# Substitutions in a minibinder against a methyltransferase domain protein

Let us begin with a tryptophan. It sits on a strand of our target, a methyltransferase type 11 domain-containing protein from Plakobranchidae, and offers a binder both a broad ring to lean on and a backbone to pair with.

Here is the target: MSSENSSEKFRDSDQVEQNIFRRNITYEEAQNQYSDWANYYDQTLDDKPKLYNTLMAYEEGMEKLFSDKHSRRCLDLGAGTGLTGERLLKVGYTNFDGLEPNEKMADLCKKKGIFNTVLVQPIAGDSPLDIPDNSYDAICCAGSFAAGHIPCSAIPEIVRLLKPGGYFVNCMREEFLYDVPEYKDRLIPLFNDLEKQGLIKNVEWTIYPNHYVDKNGVRMVYQKL

And here is our starting minibinder, 63 residues long: SFIPGEYYEVVLVADWKDGSGPQNPTMYTVDPDSPEFQANLRDVIERNRRYFSEITVHTYRRR

Co-folded model of the target and the binder:
């Protein structure tokens, strides 16, 4: 796994699958892979809907949330190199922050100059962000819910950060709901428990093709009540 | 839309088993009869049976 072959390594979708999308990958392992991938990330994934249709799913999901996007404040979770931020800008959002724990990815994201702030830290329930309750009209992410990525404990923090009436838009690989240990029998029940408490409601559950290669994605949308 | 032009909306009409309300997972295709789509639909149905009630499939043609 030397650095001299990193671009070729990330062009092979089977290797990306084995290296990054393992069901048992740890947070540290995933961060190391993203650090290696950072300089090649955009050329691997951008504008390739048969390989990574999730950018289109994210774009469409965010485009339809509000008619007046200019006045909305959004948080992009797992902003990566900023490809999702470019989609937010494309559809009319001008006021959004990014959260990206990987330093190399975040540096590339900051260089795009389209985010108000890029915070270089993770999101989890035991370490709340230094951001007030009810701060965002939308919190959105694509590809950030995978093994070794955002944990279930982040969901209550996401709900805290949303304004009442605000939306959580999440595009993730559908099968991970059922076969990643962090999410299996955990993530969907957590959403359903919060809904039963009257804290959120489901607005959308769309299954789309080619989240990554031939794997389905799901765009889920929840509204804070 | 994910699919420009003519397509089909395939709706899995179901409720969450835990009684939290309806949830209608939705898929899109240009050809609902293709073997590739039908295999994908079966897989999606099987995974969703874990958390959903009885699933009824409805297919709608869209422009």
């Amino acid at each position: 796994m030397s650095s001299e072959n990193s671009s070729e390594k990330f062009r092979d979708s089977d290797q990306v699958e084995q290296n990054i999308f393992r069901r048992n990958i740890t947070y540290e392992e995933a961060q190391n892979q993203y650090s290696d991938w950072a300089n090649y990330y955009d050329q691997t994934l951008d504008d390739k809907p048969k390989l990574y249709n999730t950018l289109m799913a994210y774009e469409e999901g965010m485009e339809k949330l509000f008619s007046d996007k200019h006045s909305r404040r959004c948080l992009d979770l797992g902003a990566g190199t900023g490809l999702t931020g470019e989609r937010l800008l494309k559809v009319g959002y001008t006021n959004f922050d990014g959260l990206e724990p990987n330093e190399k990815m975040a540096d590339l994201c900051k260089k795009k100059g389209i985010f108000n702030t890029v915070l270089v830290q993770p999101i989890a329930g035991d370490s709340p962000l230094d951001i007030p309750d009810n701060s965002y009209d939308a919190i959105c992410c694509a590809g950030s819910f995978a093994a070794g990525h955002i944990p279930c404990s982040a969901i209550p923090e996401i709900v805290r950060l949303l304004k009442p009436g605000g939306y959580f838009v999440n595009c993730m690989r559908e099968e991970f709901l059922y076969d990643v240990p962090e999410y299996k029998d955990r993530l969907i029940p957590l959403f359903n428990d919060l809904e039963k408490q009257g804290l959120i409601k489901n607005v959308e559950w769309t299954i789309y093709p080619n989240h990554y290669v031939d794997k389905n994605g799901v765009r889920m949308v929840y509204q804070k009540l | 839309s994910f699919i420009p032009g003519e397509y089909y909306e395939v709706v899995l009409v179901a409720d969450w088993k835990d009684g939290s309300g309806p949830q209608n997972p939705t898929m899109y295709t240009v050809d609902p009869d293709s073997p590739e789509f039908q295999a994908n639909l079966r897989d999606v149905i099987e995974r969703n049976r874990r958390y959903f009630s009885e699933i009824t499939v409805h297919t709608y043609r869209r422009r």

Every structure and outcome that follows is a computed prediction, untested by experiment.

That tryptophan is the target's Trp205. The binder's Pro25 rests against it, and Thr26, on the binder's second strand, makes backbone hydrogen bonds to it and to the target's Ile207. The binder's first helix meets the target's Glu174, Tyr178 and Asp185, while the binder's Trp16 and Asp18 face a target helix around Asn192. Each candidate is made from the best design so far and compared with it.

1. The N48Y variant is predicted to be a weaker binder than the starting design. Asn48, on the binder's helix, hydrogen bonds to the target's Glu174 and Tyr178. Tyrosine instead lies against both, reaches the target's Ile207 and hydrogen bonds to Trp205. Meanwhile, the binder's Tyr51 loses its bond to the backbone of the target's Asp185, so the large ring may gain its contacts at a neighbour's expense. We keep the starting design.

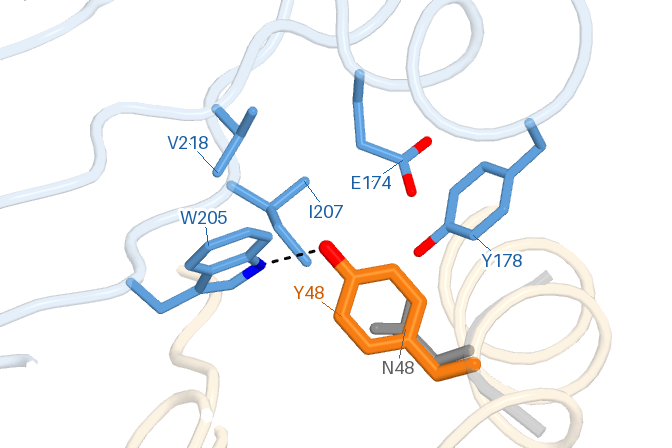
N48Y, with the old side chain in gray, the new one in orange, and the target's residues, including Glu174, Tyr178, Trp205 and Ile207, in blue. Each close-up shows one of several predicted models, with close polar atoms joined by dashes; a bond that most other predictions lack is treated as absent in the text.

2. Taken alone, the F2W variant may well bind as tightly as the best design so far, according to the prediction. Phe2, in the binder's opening loop, sits against the target's Ala57, Tyr208 and Arg219. Tryptophan keeps the first two and trades Arg219 for Glu60. That looks like an even exchange between aromatic rings, and phenylalanine stays.

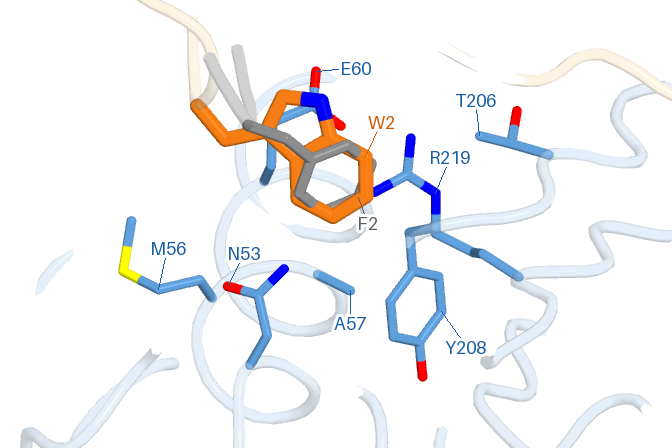
F2W among the target's Ala57, Glu60, Tyr208 and Arg219.

3. Given N24L, the variant is expected to fall far short of the best design so far in binding. Asn24, in a binder loop, only grazes the target's Trp205, yet with leucine the binder cannot be placed reliably. The contacts do not explain this. Perhaps asparagine, which tolerates unusual backbone angles, helps shape the loop leading into the pairing strand.

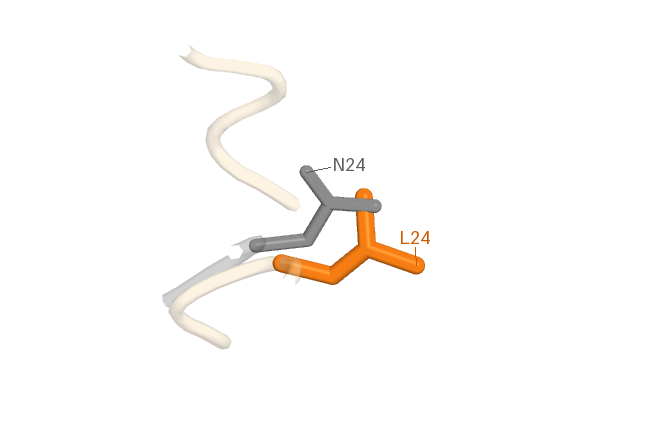
N24L, with no target residue near enough to be drawn.

4. Under M27Y, predicted binding is much worse. Met27, on the binder's second strand, lies against the target's Ile207, and the tyrosine variant yields no dependable complex. A flexible, nonpolar methionine can mould itself around a branched side chain, and a rigid ring with a polar tip probably fits less easily.

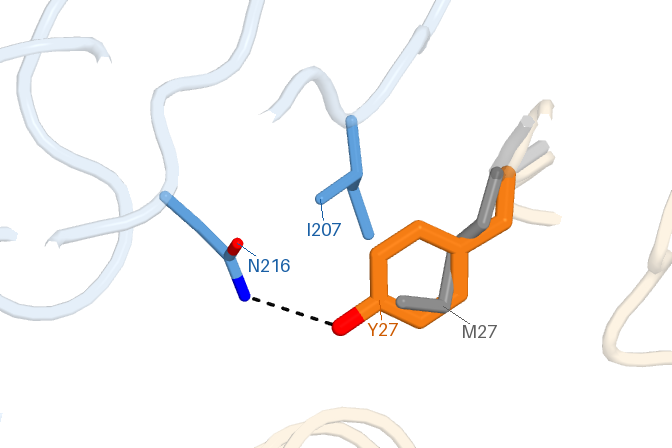
M27Y beside the target's Ile207 and Asn216.

5. Modelled binding, given R47L, drops. Arg47, on the binder's helix, forms a salt bridge with the target's Glu174 and lies along Glu175 and Tyr178. With leucine, the binder docks differently, and this position meets the target's Ile207, Tyr208, Pro209 and Asn216. We can infer that a positive charge facing the acidic patch helps to orient the helix.

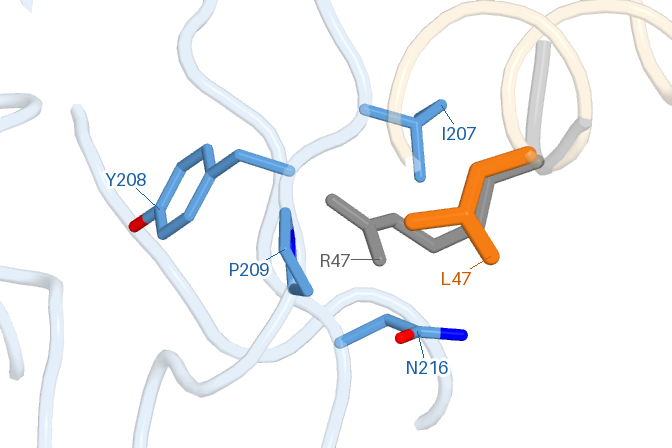
R47L, with the old binder laid onto the new pose, near the target's Ile207, Tyr208, Pro209 and Asn216.

6. The variant with D18W and R50W is predicted to be a far weaker binder than the best design so far. The binder's loop residue Asp18 hydrogen bonds to the target's Asn192 and pairs with Lys196. On the binder's helix, Arg50 pairs with the target's Asp185, though it lies near the similarly charged Lys184. With both tryptophans, no trustworthy arrangement emerges. Trading salt bridges for bulk is a plausible cause, but we cannot divide the blame between the substitutions.

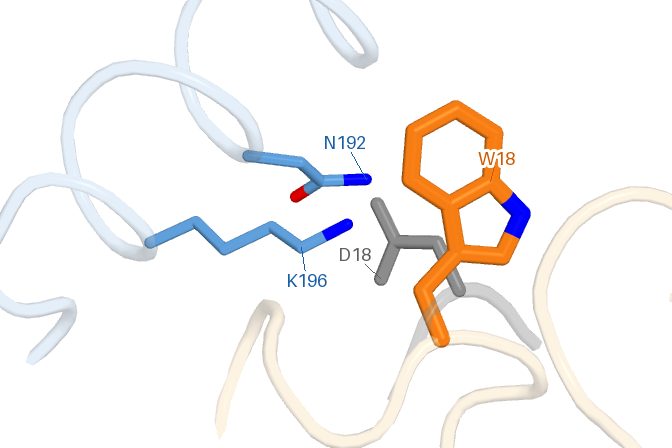
D18W with the target's Asn192 and Lys196.

7. On its own, the N40Y variant is computed to bind much less tightly than the best design so far. Asn40, on the binder's helix, hydrogen bonds to Asn216 in a target loop. With tyrosine, the binder's position becomes uncertain. The ring may simply be too large for a spot where short amides meet.

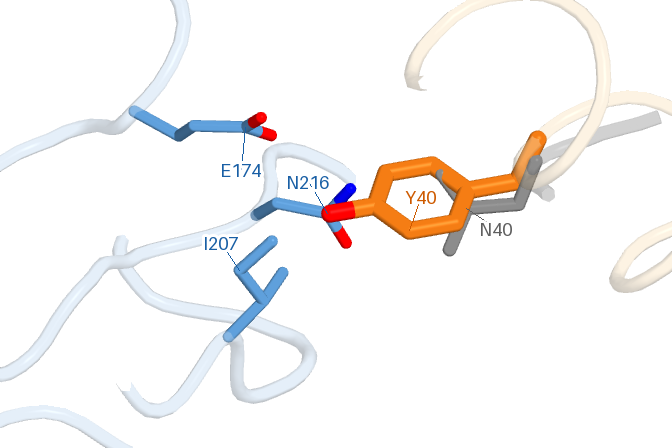
N40Y, laid onto the earlier design's pose, with the target's Glu174, Ile207 and Asn216.

8. Given Q23E, we expect binding to fall short of the best design so far. Gln23, in a binder loop, rests against the target's Asn202. Glutamate makes a backbone hydrogen bond with that residue and touches the target's Val203, so the contacts show no obvious loss. One possibility is that a negative charge is unwelcome near the target's Glu195 and Glu204.

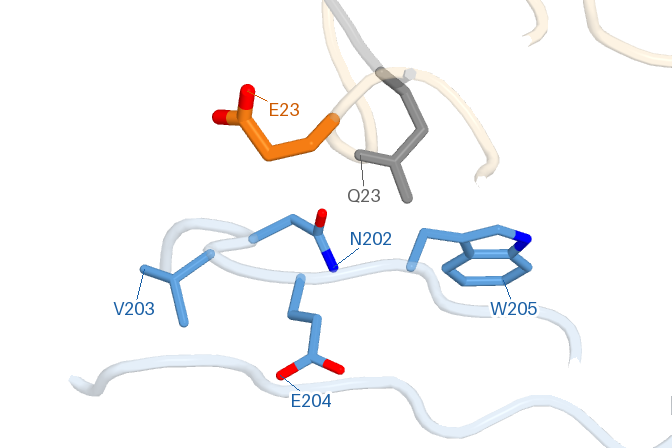
Q23E alongside the target's Asn202, Val203, Glu204 and Trp205.

9. Under N40Q, computed binding is worse. Glutamine keeps the amide at this position on the binder's helix but extends it by a carbon, and the hydrogen bond to the target's Asn216 gives way to a glancing contact. A new contact between the binder's Phe2 and the target's Glu60 does not make up the difference. Together with the tyrosine result, this suggests that asparagine's short reach matters. We are still working from the starting design.

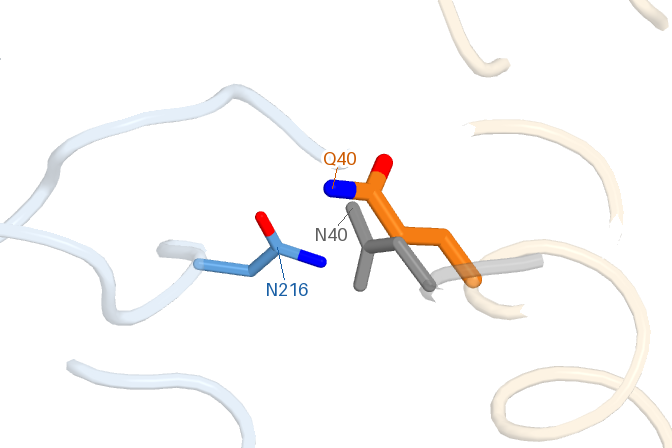
N40Q and the target's Asn216.

10. Predicted binding, given R47K and N48L together, rises. On the binder's helix, Lys47 preserves the salt bridge to the target's Glu174 and the contact with Tyr178, while letting go of Glu175. Leu48 gives up asparagine's hydrogen bonds to the target's Glu174 and Tyr178, and only brushes Tyr178 and Trp205. The binder's Asp43 also ends up near Glu174, a like charge. These contacts hardly explain a gain, although a modest nonpolar side chain may suit the aromatic surroundings. Neither substitution can claim the credit alone, and we carry both forward.

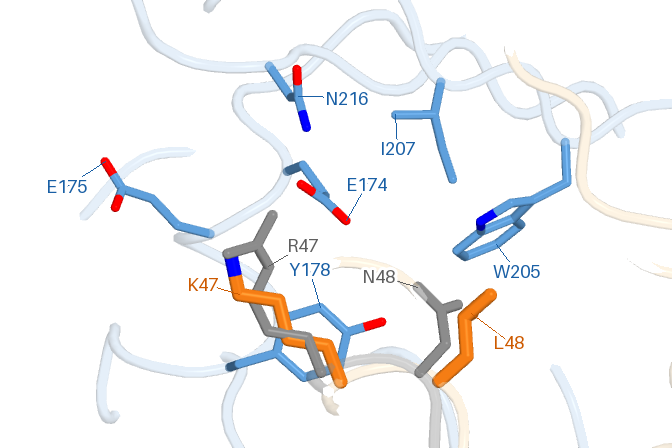
R47K and N48L facing the target's Glu174, Glu175, Tyr178 and Trp205.

11. The variant with R50K and Y51A is modelled as a weaker binder than the best design so far. On the binder's helix, Arg50 has a salt bridge to the target's Asp185, whereas lysine finds no lasting partner. The binder's Tyr51 hydrogen bonds to that same aspartate and covers the target's Ile188 and Pro189, whereas alanine reaches only Ile188. Both substitutions let go of Asp185, and either could account for the decline.

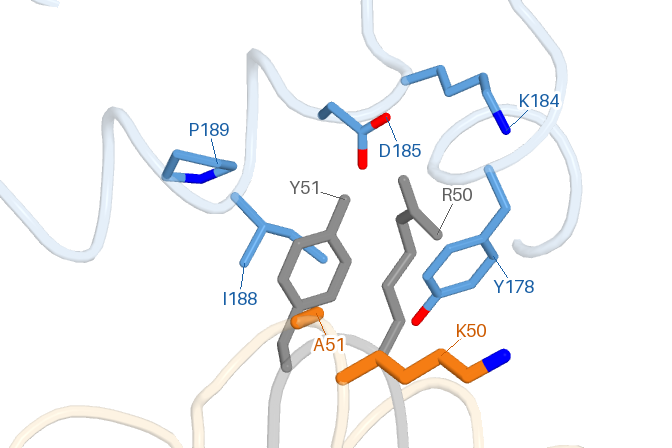
R50K and Y51A near the target's Lys184, Asp185, Ile188 and Pro189.

12. Taken as a pair, M27Y and V44T are predicted to leave the binder holding the target far less tightly. The binder's strand residue Met27 and helix residue Val44 both lean on the target's Ile207. Tyrosine retains that contact, threonine does not, and each hydrogen bonds to the target's Glu174. The binder's Lys47 loses its salt bridge to that glutamate, and its Asn40 loses the bond to the target's Asn216. The new hydroxyls may be displacing more useful interactions, though remember that M27Y also fares badly without V44T.

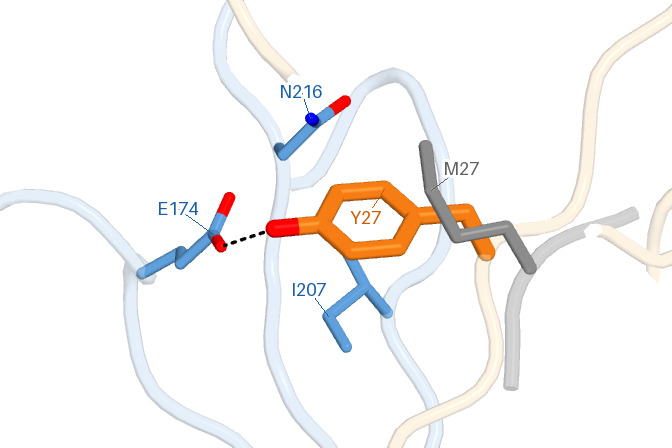
M27Y with the target's Glu174, Ile207 and Asn216.

13. Given G21E, the variant is expected to surpass the best design so far in binding by a wide margin. Gly21, in a binder loop, makes a backbone hydrogen bond to the target's Glu195, while the new glutamate has no consistent contact with the target. But look at its neighbours. The binder's Gln23 now hydrogen bonds to Glu195, and its Asp18 regains the starting design's salt bridge with the target's Lys196. Farther away, the binder's Arg50 nears the target's Lys184, and its Phe2 leaves the target's Tyr208. The benefit is probably indirect: replacing a flexible glycine may settle the loop into a more useful shape. We carry G21E forward.

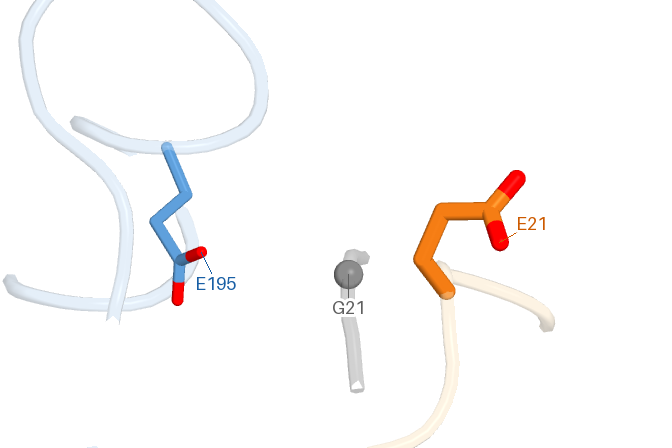
G21E and the target's Glu195.

14. Under T26I and L48V, modelled binding is far worse. The binder's Thr26 pairs its backbone with the target's Trp205 and Ile207, while Leu48, on the binder's helix, just skims the target's Tyr178 and Trp205. The variant has no credible docked position. Isoleucine could make the same backbone bonds, so the contacts leave the cause open. Threonine's hydroxyl may matter, or valine, which is less comfortable in helices than leucine, may unsettle the fold.

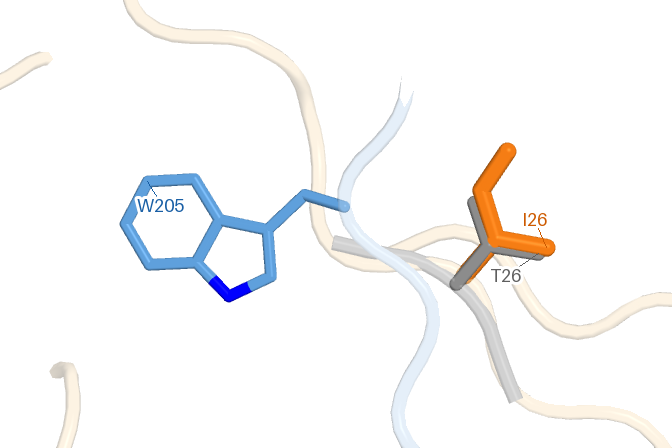
T26I, laid onto the earlier design's pose, beside the target's Trp205.

15. Computed binding, given Y28A and Y51N, drops sharply. Tyr28, on the binder's second strand, rests on the target's Thr206. Tyr51, on the binder's helix, spreads across the target's Tyr178, Ile188 and Pro189 and hydrogen bonds to both the side chain and the backbone of Asp185. Without these rings, the prediction settles on no reliable complex. Lost packing in separate parts of the interface is a likely reason, though neither substitution is tested alone.

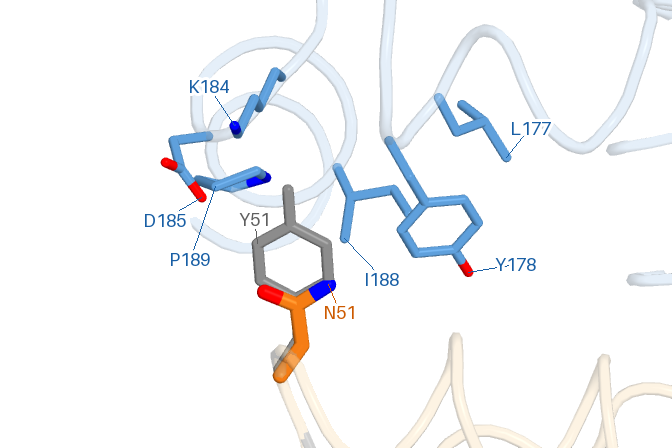
Y51N, laid onto the earlier design's pose, among the target's Tyr178, Asp185, Ile188 and Pro189.

16. The variant with S1K and V44H is predicted to be a much weaker binder than the best design so far. At the binder's tip, Ser1 makes only faint contact with the target's Glu60, and lysine does little more with Met56 and Glu60. On the binder's helix, His44 keeps valine's contact with the target's Ile207, but also presses against Glu174 and hydrogen bonds to it. The binder's Phe2 returns to the target's Tyr208, and its Asp43 is no longer close to Glu174. All this sounds helpful, so the contacts do not explain the result. I suspect the polar group at position 44, as with threonine, but neither candidate isolates it.

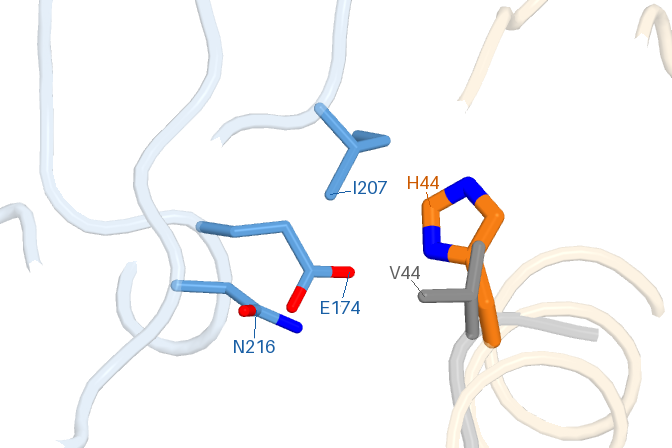
V44H with the target's Glu174, Ile207 and Asn216.

The best design overall is therefore candidate 13, which carries G21E, R47K and N48L. It is predicted to bind far better than the starting design, and its interface is modelled with confidence.

Here is its sequence: SFIPGEYYEVVLVADWKDGSEPQNPTMYTVDPDSPEFQANLRDVIEKLRRYFSEITVHTYRRR

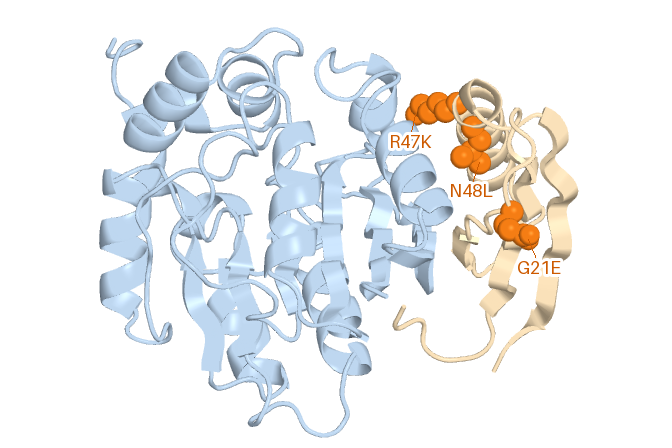
The whole final complex, with the target in pale blue, the binder in pale orange, and the side chains from G21E, R47K and N48L as orange spheres.

So what does this target want from a binder? The predictions favor a strand that pairs, at the binder's Thr26, with the backbone of the target's Trp205 and Ile207. Around it, they favor close packing: the binder's Pro25 on Trp205, its nonpolar Met27 and Val44 on Ile207, and its Tyr28 on the target's Thr206.

Along the binder's helix, they favor a short amide at 40 for the target's Asn216 and a positive charge at 47 for the target's Glu174, best supplied here by lysine with leucine at 48. The binder's Arg50 and Tyr51 together hold the target's Asp185, and the rings of Tyr51 and Trp16 cover the target's Ile188. In the binder's loop, the predictions favor glutamate over glycine at 21, aspartate at 18 for the target's Lys196, a neutral glutamine at 23 for the target's Glu195, and asparagine at 24.

They advise against tyrosine at binder positions 27, 40 and 48 and, less certainly, against polar side chains at 44 or tryptophans in place of the charges at 18 and 50. Several candidates add hydrogen bonds and still fare worse, so judge a substitution by what happens to its neighbours as well as by what it touches.